Antibody Fv variants against a bacterial growth inhibitor

The target is a bacterial growth inhibitor, possibly one domain of a larger protein. Its site is a patch of strands, bordered by loops and short helices, that mixes hydrophobic and charged side chains.

Target sequence: MTSTVELGEVYVCVFPFTSGQAAKARPVLVLMDLGPDCLVCRITSVPHRGFLDLPVANWQEAGLEKPSTIRLSRLVTVEKPLLRLRIGRLAREDFDRVRALWNEKFRL

Starting Fv: VH: EVQLVQSGAEVKKPGASVKVSCKASGYDFIHYYYHWVRQAPGQGLEWIGGISPQFDETIYRRKFQGRVTMTADTSTSTVYMELSSLRSEDTAVYYCARPAFMEGNYWGQGTLVTVSS VL: DVQVTQSPSSLSASVGDRVTITCRSSQSEYAEYNGAFLSWYLHKPGKAPQLLIYEASTRKSGVPDRFSGSGSGTDFTLTISSLQPEDFATYYCMQYYSNRLTFGQGTKVEIK

Folding the sequences together gives this model.
């Protein structure tokens, strides 16, 4: 039986890097509960200023240990058991910015 | 800087309860998980349970379920662990911690609880 | 619940010796990810536990490079390449899984 996750929650997840580096635990933002799977995007403490990158204004509320950036360009679907630790939830201000950018850029 | 400061040593009789406090400072208290770990004399480290003030959630090691209660007071940035029905085997140093995940790792100074008849 | 087993329970060593401590996790499902949540601590009487290694192999800032961690799946190792006088202590591996902590039983490293 799979647990429900909520949009805007922040988890620590393990998933592979494209550079061939060993998998590491990294924070992710939950975007969609897919049943046994979950759509997430990566969060990083490395500054990025691309058109799909958002600084987390309230990173401590999100459970993050450092100023961080949400990378909507780094989407991945993961099995829910790989969401190993719930560490927080985006503040409303941060979530609203994510929603606005998503709705603007991900039209088909 | 992040600090976890615990309440002072306690001496209790078997059957009593003890409540240990852990005050957090230097960061936004509510958004982290806090854990309690103890070490009895001559024994290893033993996890008791944890609490998330943000999610209003507690998780207890099964061994302690029914004897432990963890609470948080957001107005004072303090988490508490209460252990009831004390036995001599509960004599230990009790630590509160935000243990290692990624690089974050903070421990209180420890609280000695002695249970003697 | 996850169980973590350390070996040996104690050892005697001299300054300069290479010391190896092993840790095995009972978490077999998705075991390729166990290392992401595996840490090593040093503990001395009267002091709080001190983090040495996290993510199985990542040295915490300020920890000397004689300390190294390795392993994957269910088997992990802490190595001290050249034991120093300040290294006589008890060492613990710890696995963090689903907001639960599991410590190994500890390895006491004593002076020979």
């Amino acid at each position: 039986m799979t647990s429900t996750v909520e949009l805007g929650e922040v988890y620590v997840c393990v998933f592979p890097f494209t550079s061939g580096q060993a998998a590491k635990a990294r924070p992710v933002l939950v975007l969609m509960d897919l049943g046994p799977d979950c759509l997430v995007c990566r969060i990083t403490s490395v500054p990025h200023r691309g058109f799909l990158d958002l600084p987390v204004a309230n990173w401590q509320e999100a459970g993050l240990e450092k100023p961080s950036t949400i990378r909507l360009s780094r989407l991945v679907t993961v099995e829910k058991p790989l969401l190993r630790l719930r560490i927080g939830r985006l503040a409303r201000e941060d979530f609203d910015r994510v929603r606005a950018l998503w709705n603007e850029k991900f039209r088909l | 800087e992040v600090q976890l400061v615990q309440s002072g040593a306690e001496v209790k009789k078997p059957g009593a309860s003890v409540k240990v406090s852990c005050k957090a400072s230097g960061y936004d208290f509510i958004h982290y998980y806090y854990h309690w770990v103890r070490q009895a004399p001559g024994q290893g480290l033993e996890w008791i349970g944890g609490i998330s003030p943000q999610f209003d959630e507690t998780i207890y090691r099964r061994k302690f379920q029914g004897r432990v209660t963890m609470t948080a007071d957001t107005s004072t940035s303090t988490v508490y662990m209460e252990l009831s029905s004390l036995r001599s085997e509960d004599t230990a140093v009790y630590y509160c911690a935000r243990p290692a995940f990624m690089e974050g790792n903070y421990w209180g100074q420890g609280t000695l609880v002695t249970v003697s008849s | 619940d996850v169980q973590v087993t350390q070996s040996p329970s104690s050892l005697s060593a001299s300054v300069g010796d290479r010391v190896t401590i092993t840790c095995r996790s009972s978490q077999s499902e998705y075991a390729e990810y166990n290392g992401a949540f595996l840490s090593w601590y040093l503990h001395k009487p009267g002091k709080a536990p001190q983090l040495l290694i996290y993510e199985a192999s990542t040295r915490k800032s300020g920890v000397p490079d004689r300390f190294s961690g390795s392993g994957s799946g269910t088997d992990f190792t802490l190595t001290i390449s050249s034991l120093q006088p300040e290294d006589f202590a008890t060492y613990y591996c710890m696995q963090y899984y689903s907001n639960r902590l599991t410590f190994g039983q500890g390895t006491k490293v004593e002076i020979k």

Numbering is sequential along each chain. Binder residues always carry VH or VL, and unprefixed residues belong to the target. Every binding verdict here, like every structure, comes from prediction rather than measurement.

In the starting model, VH F101 and VL F37 cover a hydrophobic patch formed by V12, V14, A25 and L85. Salt bridges join VH E57 to R86, VH R98 to E65 and VL E55 to R26. Each candidate is compared with the parent sequence, the best design so far.

Placing VH E57D and VL Y30D in the starting Fv unfavorably shifts predicted binding. No reliable pose emerges, so the new contacts are unknown. The shorter VH aspartate may fail to reach R86, while the VL aspartate puts negative charge where tyrosine hydrogen-bonds to E79 and covers P81 and L82. Neither mutation is kept.

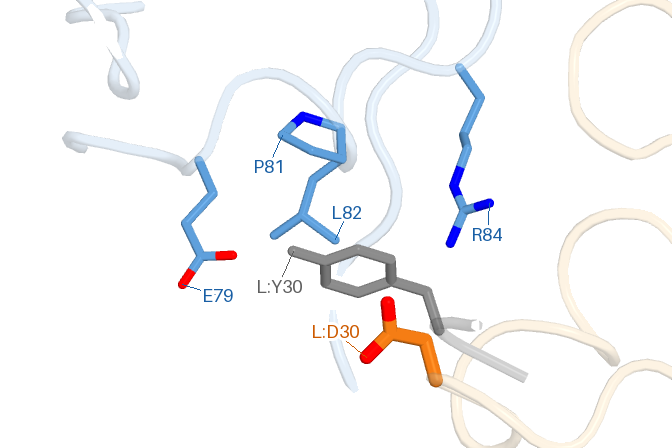
VL Y30D near target E79, P81, L82 and R84, with the old side chain gray, the new one orange and target residues blue. In every panel, a dashed line is a polar contact in that particular model; the text counts only contacts that most of the models share.

Grafting VH Y32P and VL Y30F onto the parent sequence leaves its modelled grip about unchanged. The CDR-H1 proline gives up a hydrogen bond to the L64 backbone. The CDR-L1 phenylalanine loses the bond to E79 but lies against E79 and P81, and its backbone bonds to R84. VH Q54 also reaches G88, so gains may offset losses. The parent sequence stays.

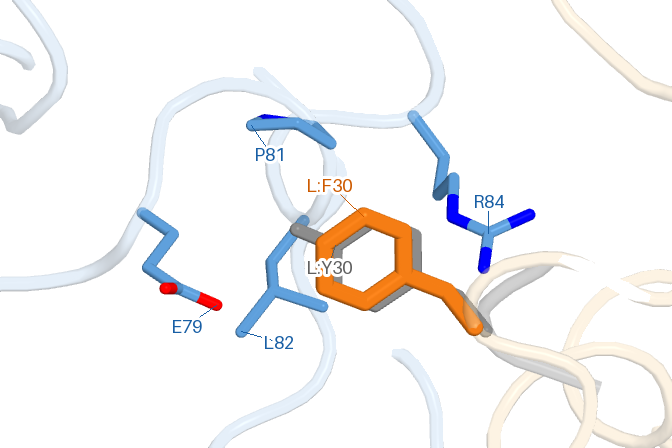
VL Y30F near target E79, P81, L82 and R84.

When VH F101Y is applied, contact with the target is predicted to strengthen. This CDR-H3 ring still rests on V12 and L85, and now also touches I87 and hydrogen-bonds to E65. Tyrosine plausibly suits a spot where hydrophobic surface meets a polar rim. The mutation is carried forward.

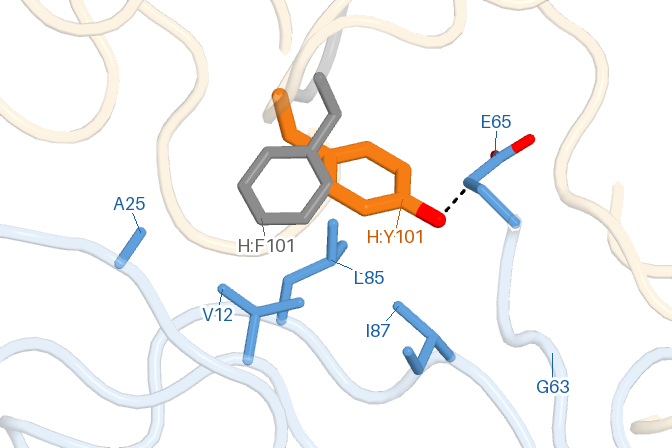
VH F101Y among target V12, E65, L85 and I87.

For the candidate carrying VL Y97D, computed association is on par with the parent sequence. In CDR-L3, ring packing against R84 gives way to a salt bridge, and VL A36 loses touch with V14. The charge pair may only repay the lost packing, and the candidate is set aside.

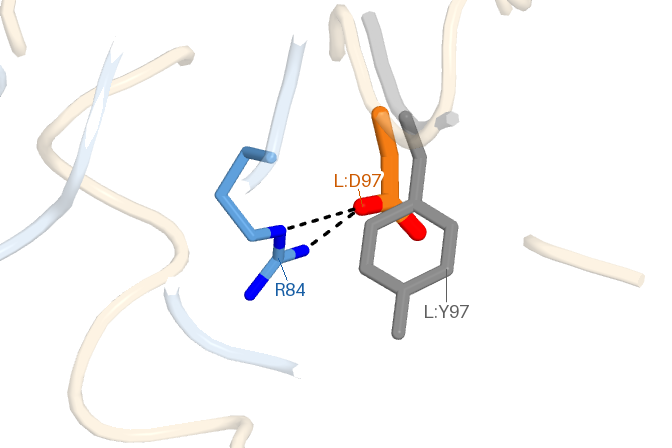
VL Y97D beside target R84.

VH H31G, placed in the parent sequence, favorably shifts predicted binding. The CDR-H1 histidine lies against Q60 and E61 and bonds to the E61 backbone. Glycine instead makes a backbone-to-backbone hydrogen bond with G63, while VH D28 engages Q60 and comes close to E61. Removing the side chain may let the loop settle closer. The mutation is kept.

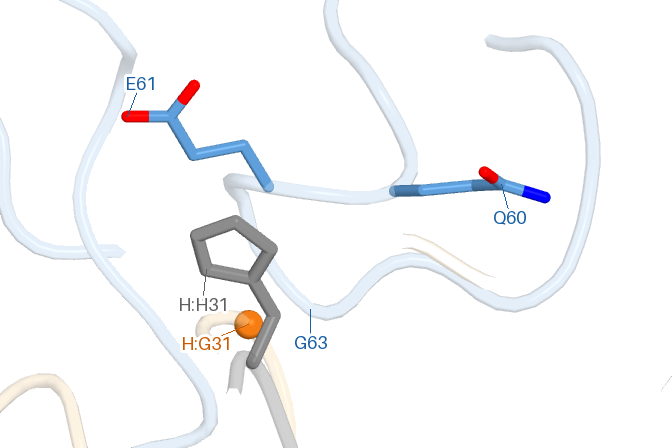
VH H31G near target Q60, E61 and G63.

Grafting VL Y33F and VL N99I onto the parent sequence loosens its modelled grip. The phenylalanine keeps V14 and L82 and adds P16 and A23, while isoleucine touches L85 as asparagine does. Both mutations remove a polar group, but the contacts do not explain the decline. Both are dropped.

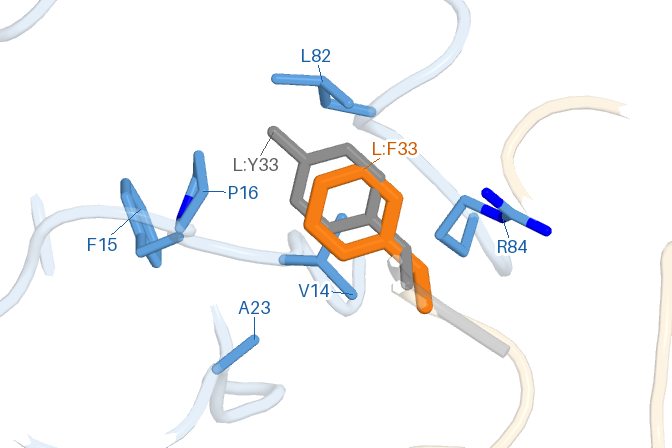
VL Y33F among target V14, P16, A23 and L82.

With VH Y101N applied, contact with the target is expected to weaken. Asparagine still reaches V12 and I87 but loses E65 and L85, and the backbones of VH E103 and VH G104 stop bonding to E65. New contacts from VH R98 and VH M102 apparently cannot make up for the ring. Tyrosine stays.

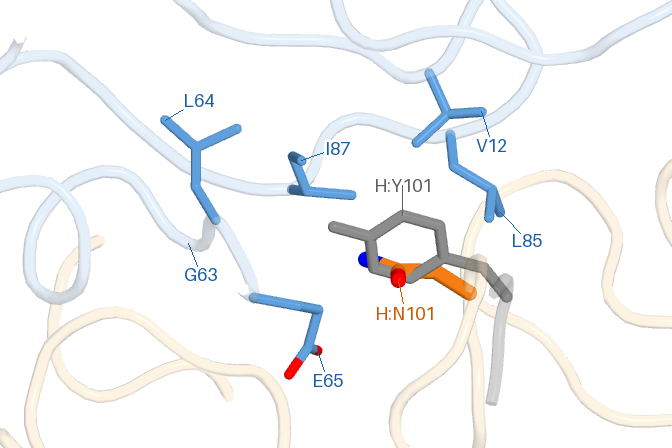
VH Y101N among target V12, E65, L85 and I87.

For the candidate carrying VH M102D and VL Y97D, predicted association is strongly favored over the parent sequence. The methionine only grazes A25, R26 and E65, whereas VH D102 forms a salt bridge with K66, despite the like charge of nearby E65. VL D97 both lies against R84 and pairs with its charge. Elsewhere, VH Y33 gains R86 and I87 and VL N34 bonds to R84, while the VL E55 bridge to R26 and a backbone bond to E65 are lost. VL Y97D alone is neutral in an earlier parent, so the gain may come from VH M102D or from the combination. Both are carried forward.

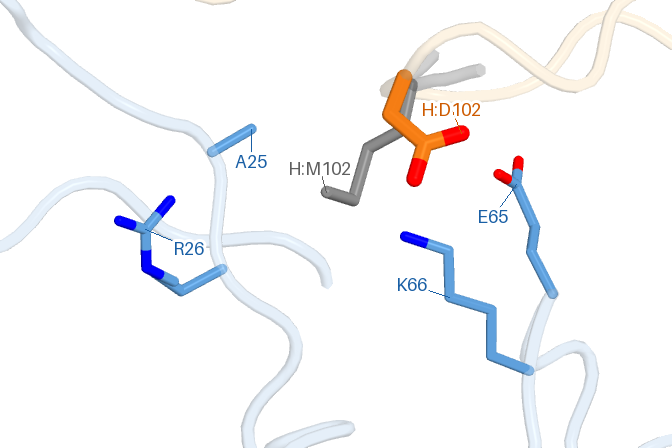
VH M102D near target A25, R26, E65 and K66.

VH D28L and VH Y101N together shift predicted binding sharply for the worse. Leucine touches Q60 and E61 but lacks the backbone bond to Q60. Asparagine keeps a backbone bond to E65 while giving up the ring's packing against V12, P27 and E65. Its earlier result suggests that it contributes, though the leucine's share is unknown. Neither is kept.

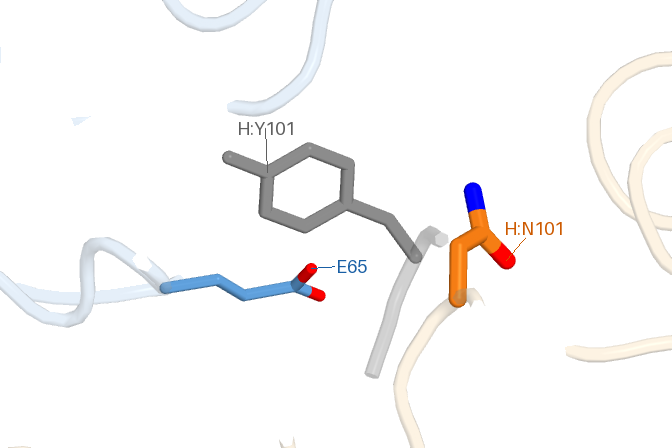
VH Y101N beside target E65, with the old binder laid onto the new pose.

Grafting VH F55L onto the parent sequence leaves its computed grip much the same. The CDR-H2 leucine loses E9 but still covers R86, G88 and R89, so a smaller nonpolar side chain seems sufficient here. The parent sequence retains phenylalanine.

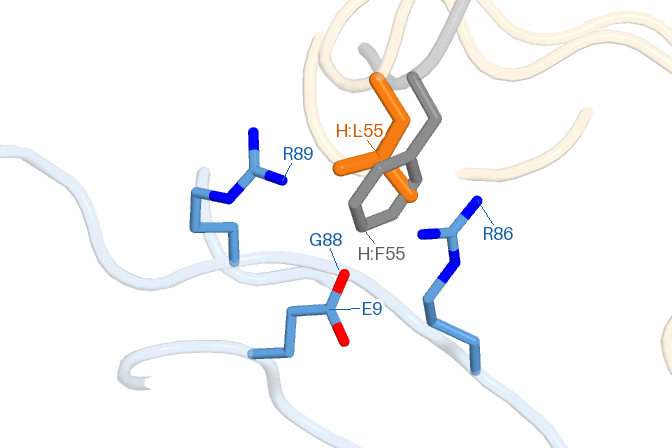
VH F55L near target E9, R86, G88 and R89.

When VL D97W is applied, contact with the target is predicted to weaken greatly. The salt bridge to R84 disappears, and tryptophan finds no lasting contact in its place. VL N34 also loses R84, and VL A36 loses A25. Since tyrosine is tolerated here in an earlier parent, the indole's bulk may matter as well as the lost charge. Aspartate stays.

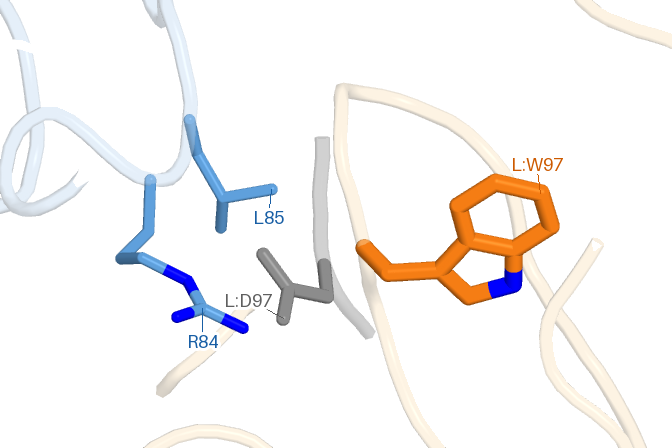
VL D97W beside target R84 and L85.

For the candidate carrying VH Y101D and VL Y30R, computed association is heavily disfavored relative to the parent sequence. The pose is too uncertain to read. Two well-packed rings are removed, and the aspartate would bring negative charge toward E65 and hydrophobic V12, a likely mismatch. Both mutations are dropped.

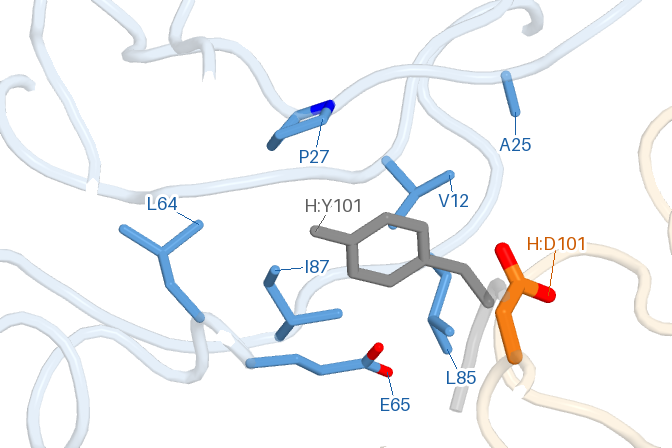
VH Y101D among target V12, P27, E65, L85 and I87.

VL N34D, placed in the parent sequence, leaves predicted binding about where it was. A CDR-L1 hydrogen bond to R84 becomes a salt bridge, and VL A36 loses A25. R84 already pairs with VL D97, so a second carboxylate may add little. Asparagine stays.

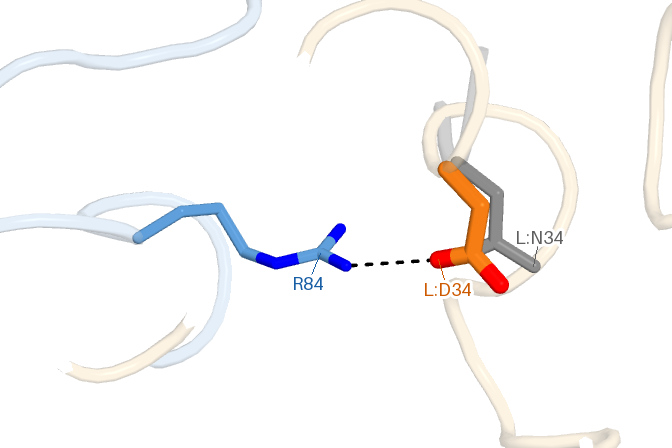
VL N34D beside target R84.

Grafting VL Y96L onto the parent sequence loosens its predicted grip. Either side chain touches L85, but with leucine the neighboring VL D97 no longer rests against R84. The ring may help hold CDR-L3 in position, and it is retained.

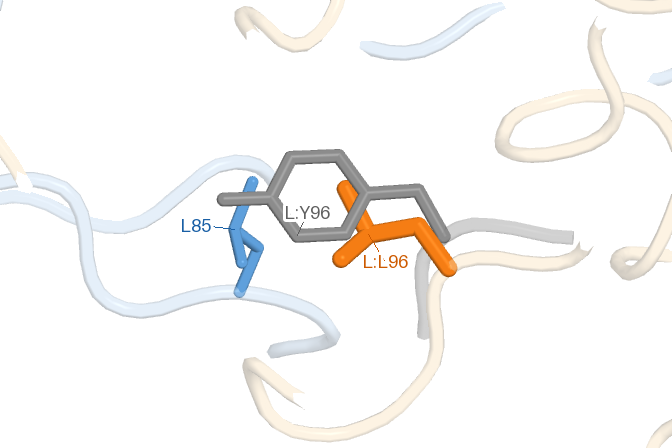
VL Y96L beside target L85.

With VH F55Y applied, contact with the target is expected to weaken. Tyrosine keeps the packing against E9, R86, G88 and R89 and adds hydrogen bonds to E9 and the G88 backbone. These contacts do not account for the result, although stripping water from the hydroxyl could cost more than the bonds return. Phenylalanine stays.

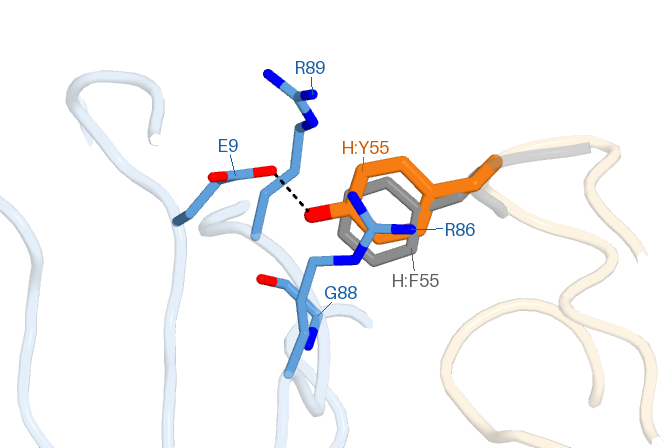
VH F55Y near target E9, R86, G88 and R89.

For the candidate carrying VH D28T and VL F37L, modelled association is favored over the parent sequence. Threonine removes a negative charge beside E61 and adds a hydrogen bond to Q60. Leucine gives up V14 but keeps V12, A25, R84 and L85. Around them, VH Y101 bonds to the E65 backbone, the VL Y30 backbone bonds to R84 and VL Y33 reaches F15, while R84 loses its bond to VL N34 and its packing with VL D97. Relieved repulsion and a resettled CDR-L1 are both plausible causes. Both mutations are kept.

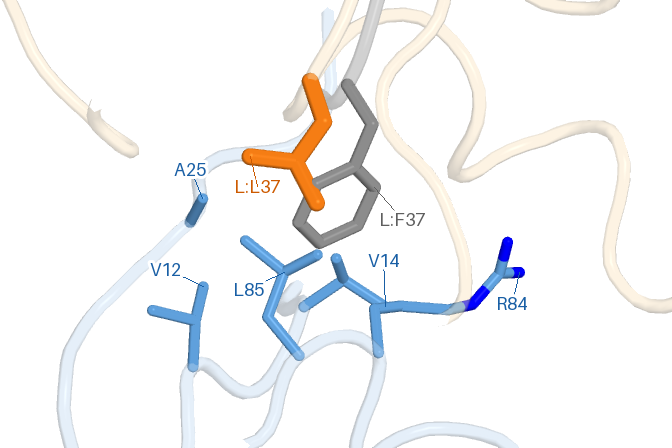
VL F37L among target V12, V14, A25, R84 and L85.

VL Y30R, placed in the parent sequence, leaves predicted binding essentially level. Arginine forms a salt bridge with E79 and keeps P81, but loses L82 and the backbone bond to R84, apparently an even trade. This points to VH Y101D as the likelier liability in the earlier pairing, though the parent differs. Tyrosine stays.

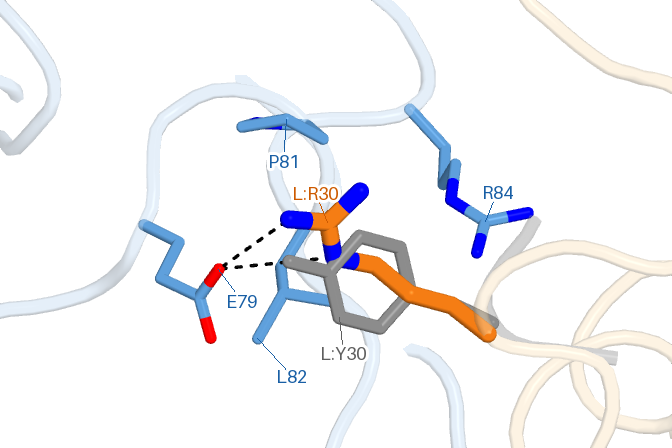
VL Y30R near target E79, P81, L82 and R84.

The best design overall carries VH D28T, VH H31G, VH F101Y, VH M102D, VL F37L and VL Y97D. It is predicted to bind far better than the start, with a confidently modelled interface.

Final Fv: VH: EVQLVQSGAEVKKPGASVKVSCKASGYTFIGYYYHWVRQAPGQGLEWIGGISPQFDETIYRRKFQGRVTMTADTSTSTVYMELSSLRSEDTAVYYCARPAYDEGNYWGQGTLVTVSS VL: DVQVTQSPSSLSASVGDRVTITCRSSQSEYAEYNGALLSWYLHKPGKAPQLLIYEASTRKSGVPDRFSGSGSGTDFTLTISSLQPEDFATYYCMQYDSNRLTFGQGTKVEIK

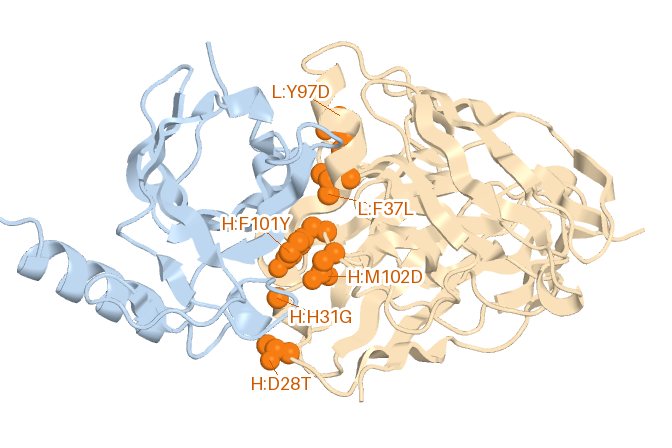
The whole final complex, with the target pale blue, the binder pale orange and side chains that differ from the start as orange spheres.

The predictions favor a binder that covers the hydrophobic strands and pairs with the charges around them. At the center they prefer tyrosine at VH 101, spanning V12, P27, I87 and E65, and tyrosine at VL 96 against L85. VL Y33 and a nonpolar VL 37 extend that cover, and VH 55 accepts phenylalanine or leucine. Along Q60 to G63, the preference is for glycine at VH 31 and, less certainly, threonine at VH 28.

At the rim, the favored model pairs VL D97 with R84, VH E57 with R86, VH R98 with E65 and VL E55 with R26. Aspartate at VH 102 is favored alongside VL D97, although its K66 bridge is absent from the final model. VL 30 can meet E79 with either tyrosine or arginine.

The predictions argue against small polar residues at VH 101, tryptophan at VL 97, leucine at VL 96 and tyrosine at VH 55. They also disfavor VH E57D with VL Y30D, and VL Y33F with VL N99I, each tested only as a pair. An extra hydrogen bond or salt bridge does not by itself improve predicted binding, so each is best weighed against the packing it displaces.